A tryptophan sits midway along an exposed strand of the target, a transcriptional repressor from Chloroflexota. A 64-residue minibinder pairs its third strand with this edge and lays its helix on the neighboring hydrophobic surface. All structures and binding outcomes here are computed rather than measured.

Target sequence: MKWNEILNKRKGKSMTNWINQDWLKILQEKGFRITKPLRIITDILASSNHILNPTQVYLEAREEYPKIGLVTVYRTMEKLEEAGLIERVHMPDGCQSFFQAAAGHQHLLICTKCSKAEYFEGDNLGTLFNRTGQSFGYEITNHWLQLFGLCQDCQLKHTNNPT

Starting binder: GRKIRVKAFKFGKLYIGIAWDENEPDMPVEIMLLMRYKREPTMEEIERWLISLFDNIVRHIEGN

Predicted starting complex, target first:
């Protein structure tokens, strides 16, 4: 399964990107105080093109703010999730990671080697879910689809297997 | 063709399915669903549905 084929299929649709300064404004509007830990952690998650677990966020945040505690990182990420700014990513090994949330009907493609993540739109996939669900008498109200594979960079850098 | 394996789980109203090609077990598809129904599906019905979905998703991505 090739990374570029998945992404190129959706070229006519923009991925909604809620990244950058608007996150702090959203958090202020929801009543959160903008502390130094919140700003640092928000910037880390808003700018990342990789899924991150709380330990990885903690290690990155410590580079700028050595006094940050792991509990503060967990609590801050819970706030970001509650605000709808990040979403949980369930890894096949059971670990939970997070990625910036996207608006609309979008799905994640995740590299198993480097954890790079990108959204792709599944307009036709939503129709598929609804058609098959209805044939069994189900109404699908929400769905999440995650695909795992190797990103283009990881295919080029570390394997010369021509499969 | 493909030999597709699936595991399905239910947690309240949330159904979680993981499907993969036996020859590519490190490339699973994970699907999480919330649904309403008049008759609760059996897990066998969910598994058959997930196999069909995986095959259709792969064809959609590969085929045009």
């Amino acid at each position: 399964m090739k990374w570029n084929e998945i992404l190129n299929k959706r070229k006519g649709k923009s991925m909604t990107n809620w990244i950058n300064q608007d996150w702090l404004k959203i958090l202020q509007e929801k009543g959160f105080r903008i502390t130094k830990p919140l700003r640092i952690i928000t910037d880390i998650l808003a700018s990342s093109n990789h899924i991150l677990n709380p330990t990885q966020v903690y290690l990155e945040a410590r580079e700028e703010y050595p006094k940050i505690g792991l509990v503060t990182v967990y609590r801050t990420m819970e706030k970001l999730e509650e605000a709808g700014l990040i979403e949980r990513v369930h890894m096949p090994d059971g670990c939970q990671s997070f990625f910036q949330a996207a608006a609309g009907h979008q799905h994640l493609l995740i590299c198993t080697k480097c954890s790079k993540a990108e959204y792709f739109e599944g307009d036709n996939l939503g129709t598929l879910f609804n058609r098959t669900g209805q044939s069994f008498g189900y109404e699908i109200t929400n769905h999440w689809l995650q695909l795992f594979g190797l990103c283009q960079d990881c295919q080029l850098k570390h394997t010369n297997n021509p499969t | 063709g493909r030999k597709i394996r699936v595991k399905a789980f239910k947690f309240g109203k949330l159904y979680i399915g993981i499907a993969w090609d036996e020859n590519e077990p490190d490339m699973p598809v994970e699907i999480m669903l919330l649904m309403r129904y008049k008759r609760e599906p059996t897990m066998e019905e969910i598994e058959r549905w997930l196999i069909s979905l995986f095959d259709n998703i792969v064809r959609h991505i590969e085929g045009n």

Each step mutates the parent sequence, meaning the best design so far.

## Step 1: D26N and Y37A

Binder loop residue Asp26 grazes target Thr112 and Phe148, while Tyr37, in another binder loop, brushes target Gly137 and Tyr138. Assuming the binder acquires D26N and Y37A, the complex is predicted to be less stable. No reliable pose emerges, and such faint contacts do not explain the loss.

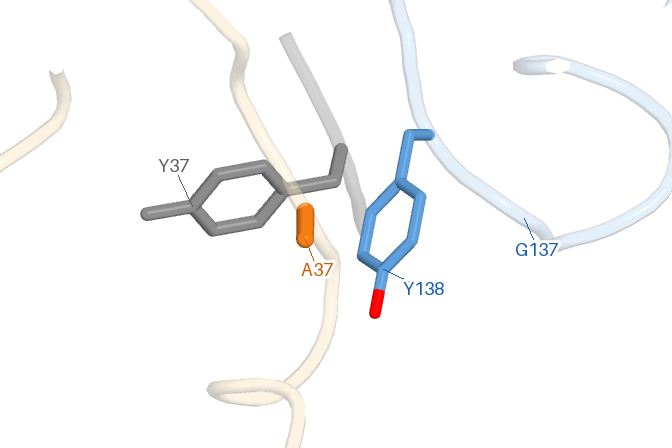
Y37A near target Gly137 and Tyr138, with the old side chain gray, the new one orange and target residues blue. In every panel, a dashed line is a polar contact in that particular model; the text counts only contacts that most of the models share.

## Step 2: M27F

Binder loop residue Met27 rests on target Phe148. M27F renders the binder neither more nor less potent in predicted binding. The ring lies against target Gly149 and Leu150 while hydrophobic contacts lapse elsewhere, apparently an even trade. Met27 stays.

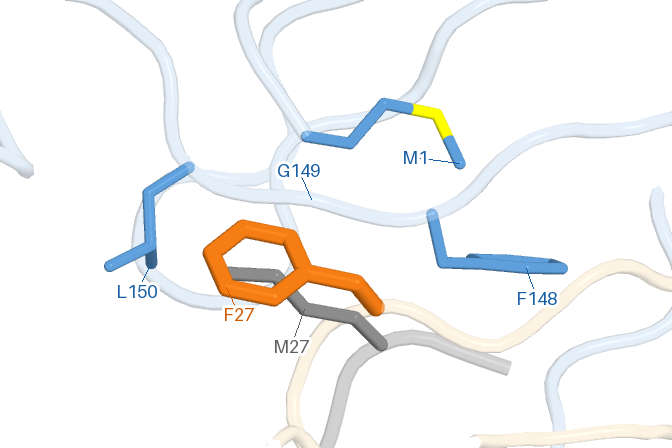
M27F with target Met1, Phe148, Gly149 and Leu150.

## Step 3: R36K and I61R

Arg36, on the binder's pairing strand, forms a backbone hydrogen bond and salt bridge with target Glu139. Binder helix residue Ile61 touches target Ile6 and Leu147. Against the target, the R36K/I61R variant is predicted to perform worse than the parent sequence. Its placement is uncertain; a charge among hydrophobic neighbors at position 61 is a plausible cost.

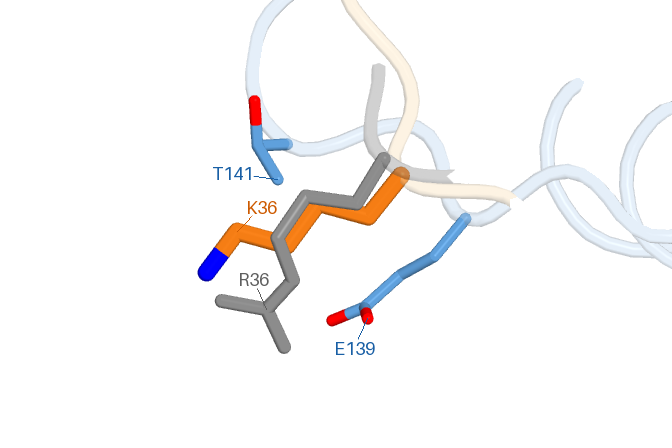
R36K overlaid on the parent pose, beside target Glu139 and Thr141.

## Step 4: V29S and R36L

At opposite ends of the binder's pairing strand, Val29 meets target Leu145 and Leu147, and Arg36 meets target Glu139 and Thr141. Together, V29S and R36L are expected to weaken binding. No dependable pose results. Losing valine's hydrophobic surface or arginine's charge could be responsible.

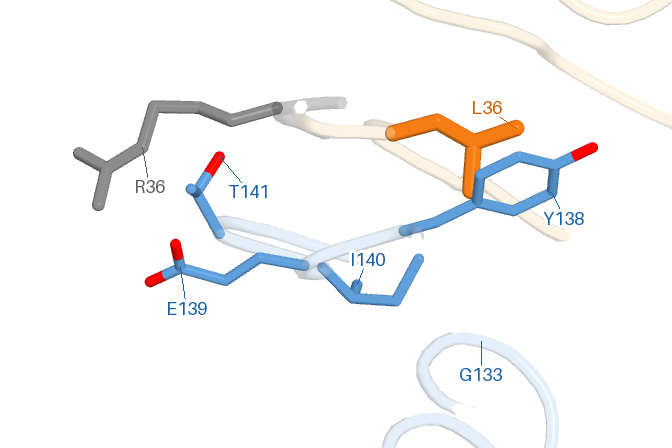
R36L overlaid on the parent pose, near target Tyr138, Glu139 and Thr141.

## Step 5: P41M

Binder Pro41, in the loop before the helix, leans on target Tyr138. With P41M in place, the modelled binder appears to underperform the parent sequence. It cannot be placed with confidence. Proline restricts the backbone, so it may hold this loop in shape.

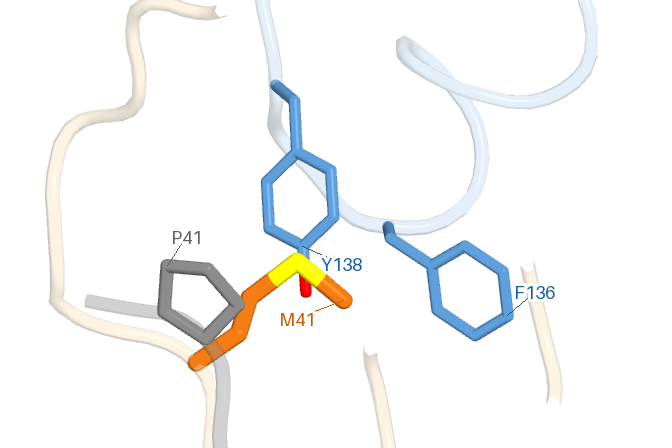
P41M overlaid on the parent pose, near target Phe136 and Tyr138.

## Step 6: M32K

Binder strand residue Met32 lies against target His90 and Trp144, pairing with the tryptophan's backbone. The M32K variant's affinity is estimated to be higher than that of the parent sequence. Lysine keeps the tryptophan contacts and adds a hydrogen bond to the backbone of target Arg88. Its long hydrocarbon stem and charged tip probably suit this partly aromatic, partly polar spot. M32K is carried forward.

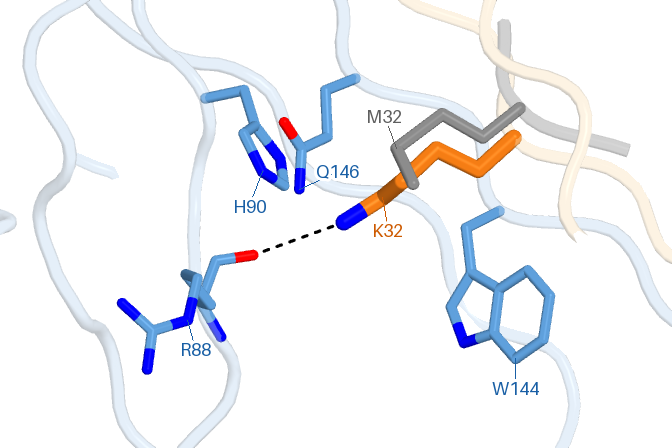
M32K among target Arg88, His90, Trp144 and Gln146.

## Step 7: I61R and E62N

On the binder helix, Ile61 now touches target Trp3 and Ile6, while Glu62 has no steady partner. Assuming the binder acquires I61R and E62N, the computed complex will be less stable. As in step 3, the pose is unresolved, casting suspicion on the shared arginine without isolating it.

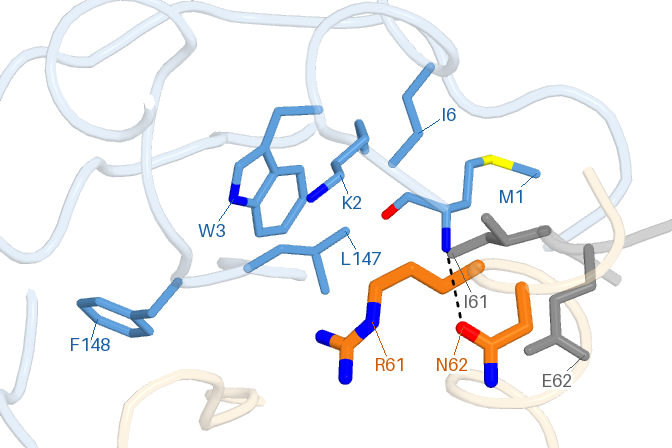
I61R and E62N near target Lys2, Trp3, Ile6 and Leu147.

## Step 8: V29S and K32M

Binder Val29 nestles against target Trp3, Leu145 and Leu147, and binder Lys32 reaches target Arg88. V29S with K32M renders the binder less potent in predicted binding. Serine retains target Leu147 and hydrogen-bonds to the backbone of target Phe148, but loses the other packing. Methionine gives up the bond to Arg88. Reversing step 6 could by itself explain the decline.

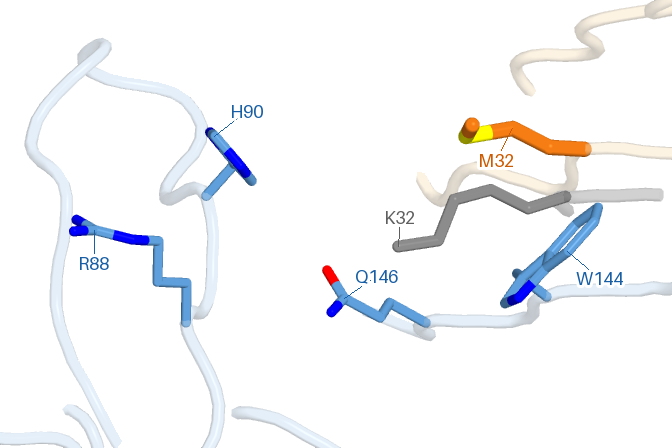
K32M among target Arg88, His90, Trp144 and Gln146.

## Step 9: F11E and I61L

Phe11, on the binder's first strand, has no lasting target contact; binder Ile61 meets target Trp3 and Ile6. Against the target, the F11E/I61L variant is predicted to perform far better than the parent sequence.

The glutamate forms a salt bridge with target Arg88 and a hydrogen bond with target His90, despite the like charge of target Glu81 nearby. Binder Phe9 also settles on that histidine, and the leucine keeps target Ile6. The new polar contacts offer a likely explanation, though neither mutation is tested alone. Both are kept.

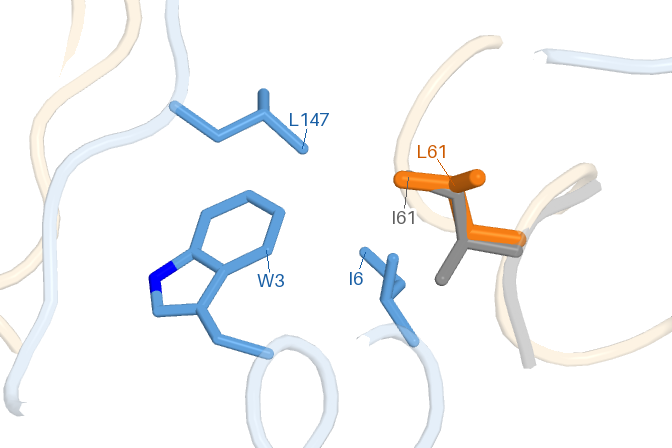
I61L beside target Trp3, Ile6 and Leu147.

## Step 10: R2Q and E62L

Binder loop residue Arg2 has no steady target partner, and binder Glu62 only skims target Met1 and Lys2. R2Q with E62L is expected to weaken binding. Glutamine remains unengaged, while leucine contacts target Lys2 and Glu5. Binder Leu61 gains packing and binder Met27 leaves target Trp3, so the contacts give no clear explanation.

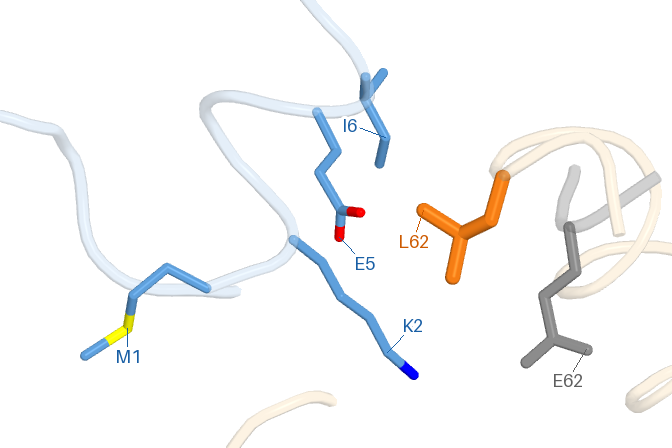
E62L with target Met1, Lys2, Glu5 and Ile6.

## Step 11: F9E and E30D

Binder strand residues Phe9 and Glu30 both touch target His90. Glu30 also hydrogen-bonds to it and contacts target Val89 and Gln146. With F9E and E30D in place, the modelled binder appears to fall far short of the parent sequence. The new glutamate finds no partner, and the shorter aspartate holds only target Gln146. Losing the grip on the histidine from both positions probably matters.

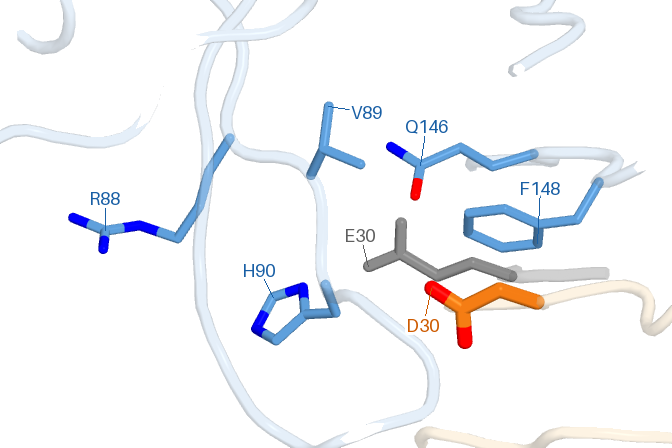
E30D near target Val89, His90 and Gln146.

## Step 12: P28V and L61W

Binder loop residue Pro28 sits against target Pro92 and Phe148, and binder Leu61 against target Ile6. The P28V/L61W variant's affinity is estimated to be lower than that of the parent sequence. Valine preserves proline's contacts, and tryptophan adds target Trp3, Arg10 and Leu125, while binder His60 leaves target Asn124. Crowding or a looser loop may outweigh the extra packing.

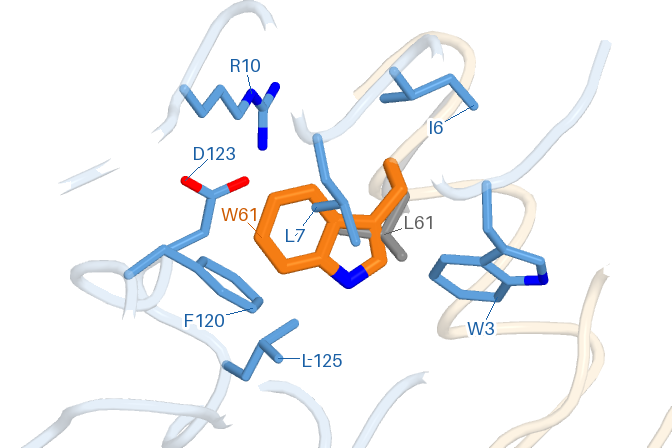
L61W among target Trp3, Ile6, Arg10 and Leu125.

## Step 13: K32W and L33F

Binder Lys32 now has a salt bridge to target Glu87 besides its bond to target Arg88. Its strand neighbor Leu33 touches target Phe129, Ile140 and His143. Assuming the binder acquires K32W and L33F, the complex is predicted to be far less stable.

Tryptophan covers target His90 and Trp144 but lacks the polar links of lysine's tip, and phenylalanine loses target Phe129. Binder Phe9, Glu11 and Ile16 all lose interactions with the histidine, suggesting that the added bulk displaces them.

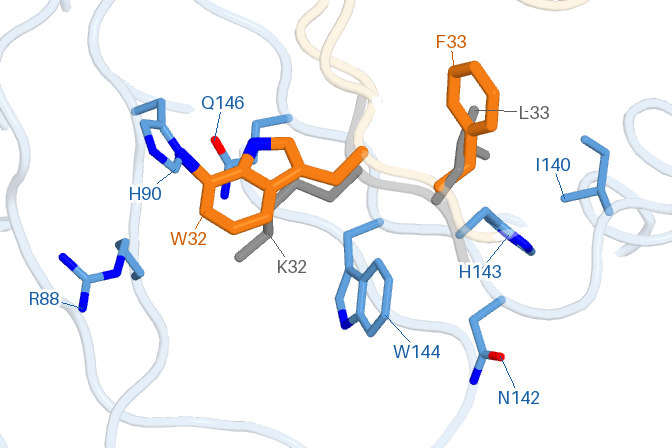
K32W and L33F with target Arg88, His90, Ile140, His143 and Trp144.

## Step 14: R36G

Binder Arg36 still holds target Glu139 through both backbone and side chain. R36G renders the binder neither more nor less potent in predicted binding. Glycine keeps only the backbone hydrogen bond, so the salt bridge seems dispensable. This points toward I61R and V29S as the liabilities in steps 3 and 4. Arg36 stays.

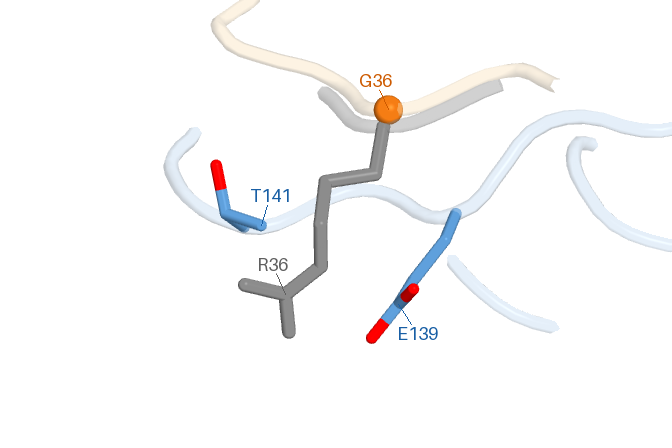
R36G beside target Glu139 and Thr141.

## Step 15: E30T and W49L

Binder Glu30 engages target Val89, His90 and Gln146. Binder helix residue Trp49 hydrogen-bonds to the backbone of target Thr132 and spreads over target Gly133, Phe136, Tyr138 and Ile140. Against the target, the E30T/W49L variant is predicted to perform better than the parent sequence.

Threonine keeps the strand pairing and, unlike aspartate in step 11, a hydrogen bond to the histidine's backbone. Leucine still touches target Thr132, Phe136 and Tyr138, and binder Asn56 now bonds to Thr132. Threonine's preference for strands and leucine's for helices may both help. The pair is carried forward.

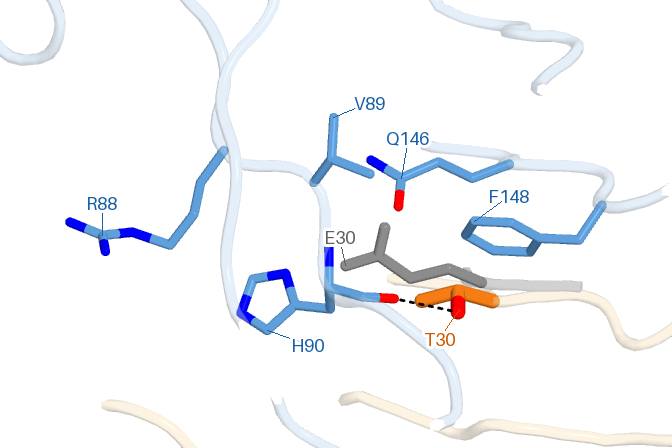
E30T near target Val89, His90 and Gln146.

## Step 16: E62S

Binder Glu62, near the helix end, now just grazes target Ile6. E62S is expected to leave binding as is. Serine only brushes target Met1 and Ile6, consistent with a peripheral position. The parent sequence is unchanged.

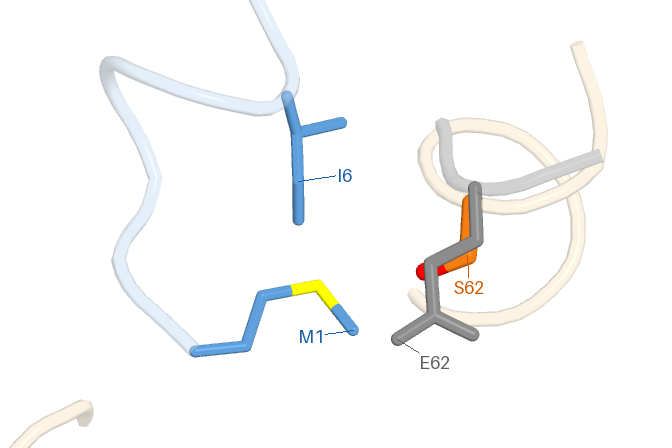
E62S near target Met1 and Ile6.

## Step 17: H60L and L61M

Binder helix residue His60 hydrogen-bonds to the backbone of target Asp123 and rests on target Leu125 and Leu128; binder Leu61 now touches target Trp3. With H60L and L61M in place, the modelled binder appears to underperform the parent sequence. The new leucine loses the hydrogen bond and hardly reaches its neighbors, while methionine makes no steady contact. This end of the helix probably loses its anchorage.

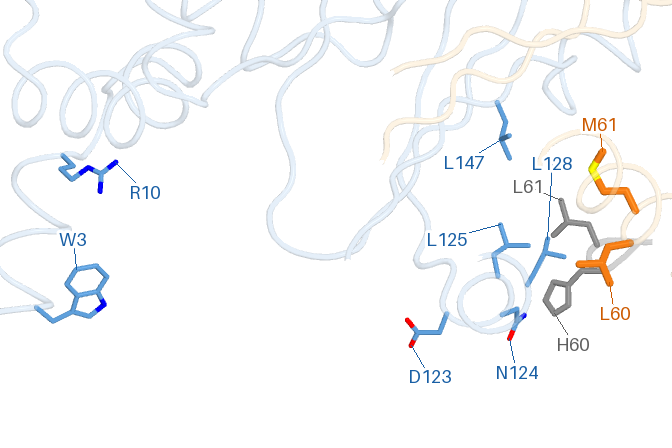
H60L and L61M with target Trp3, Asp123, Leu125 and Leu128.

## The resulting design

The best design combines F11E, E30T, M32K, W49L and I61L. It is predicted to bind far better than the start, with a confidently modelled interface.

Final binder: GRKIRVKAFKEGKLYIGIAWDENEPDMPVTIKLLMRYKREPTMEEIERLLISLFDNIVRHLEGN

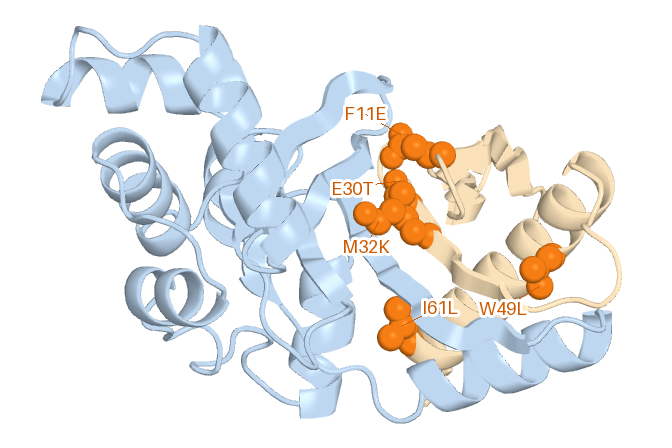
The final complex, with the target pale blue, the binder pale orange and side chains that differ from the start as orange spheres.

The predictions favor a binder whose positions 28 to 36 pair backbone to backbone with the target strand from Glu139 to Phe148. At binder position 36, the backbone appears sufficient. Around target Arg88, His90 and Trp144, they favor polar side chains of suitable reach. Binder Lys32 has the clearest support, while Glu11 and Thr30 belong to favorable pairs, and Phe9 supplies packing.

Elsewhere, the favored binder uses moderately sized hydrophobic residues: Val29 and Leu61 near target Trp3, Leu33 against target Phe129, and Leu49 against target Phe136 and Tyr138. It also keeps Pro41 in its loop and the hydrogen-bonding His60 on its helix. Largely on the evidence of paired mutations, the predictions discourage serine at binder position 29, arginine or tryptophan at 61, aromatic bulk at 32 and 33, and changes that strip contacts from target His90 on several sides at once.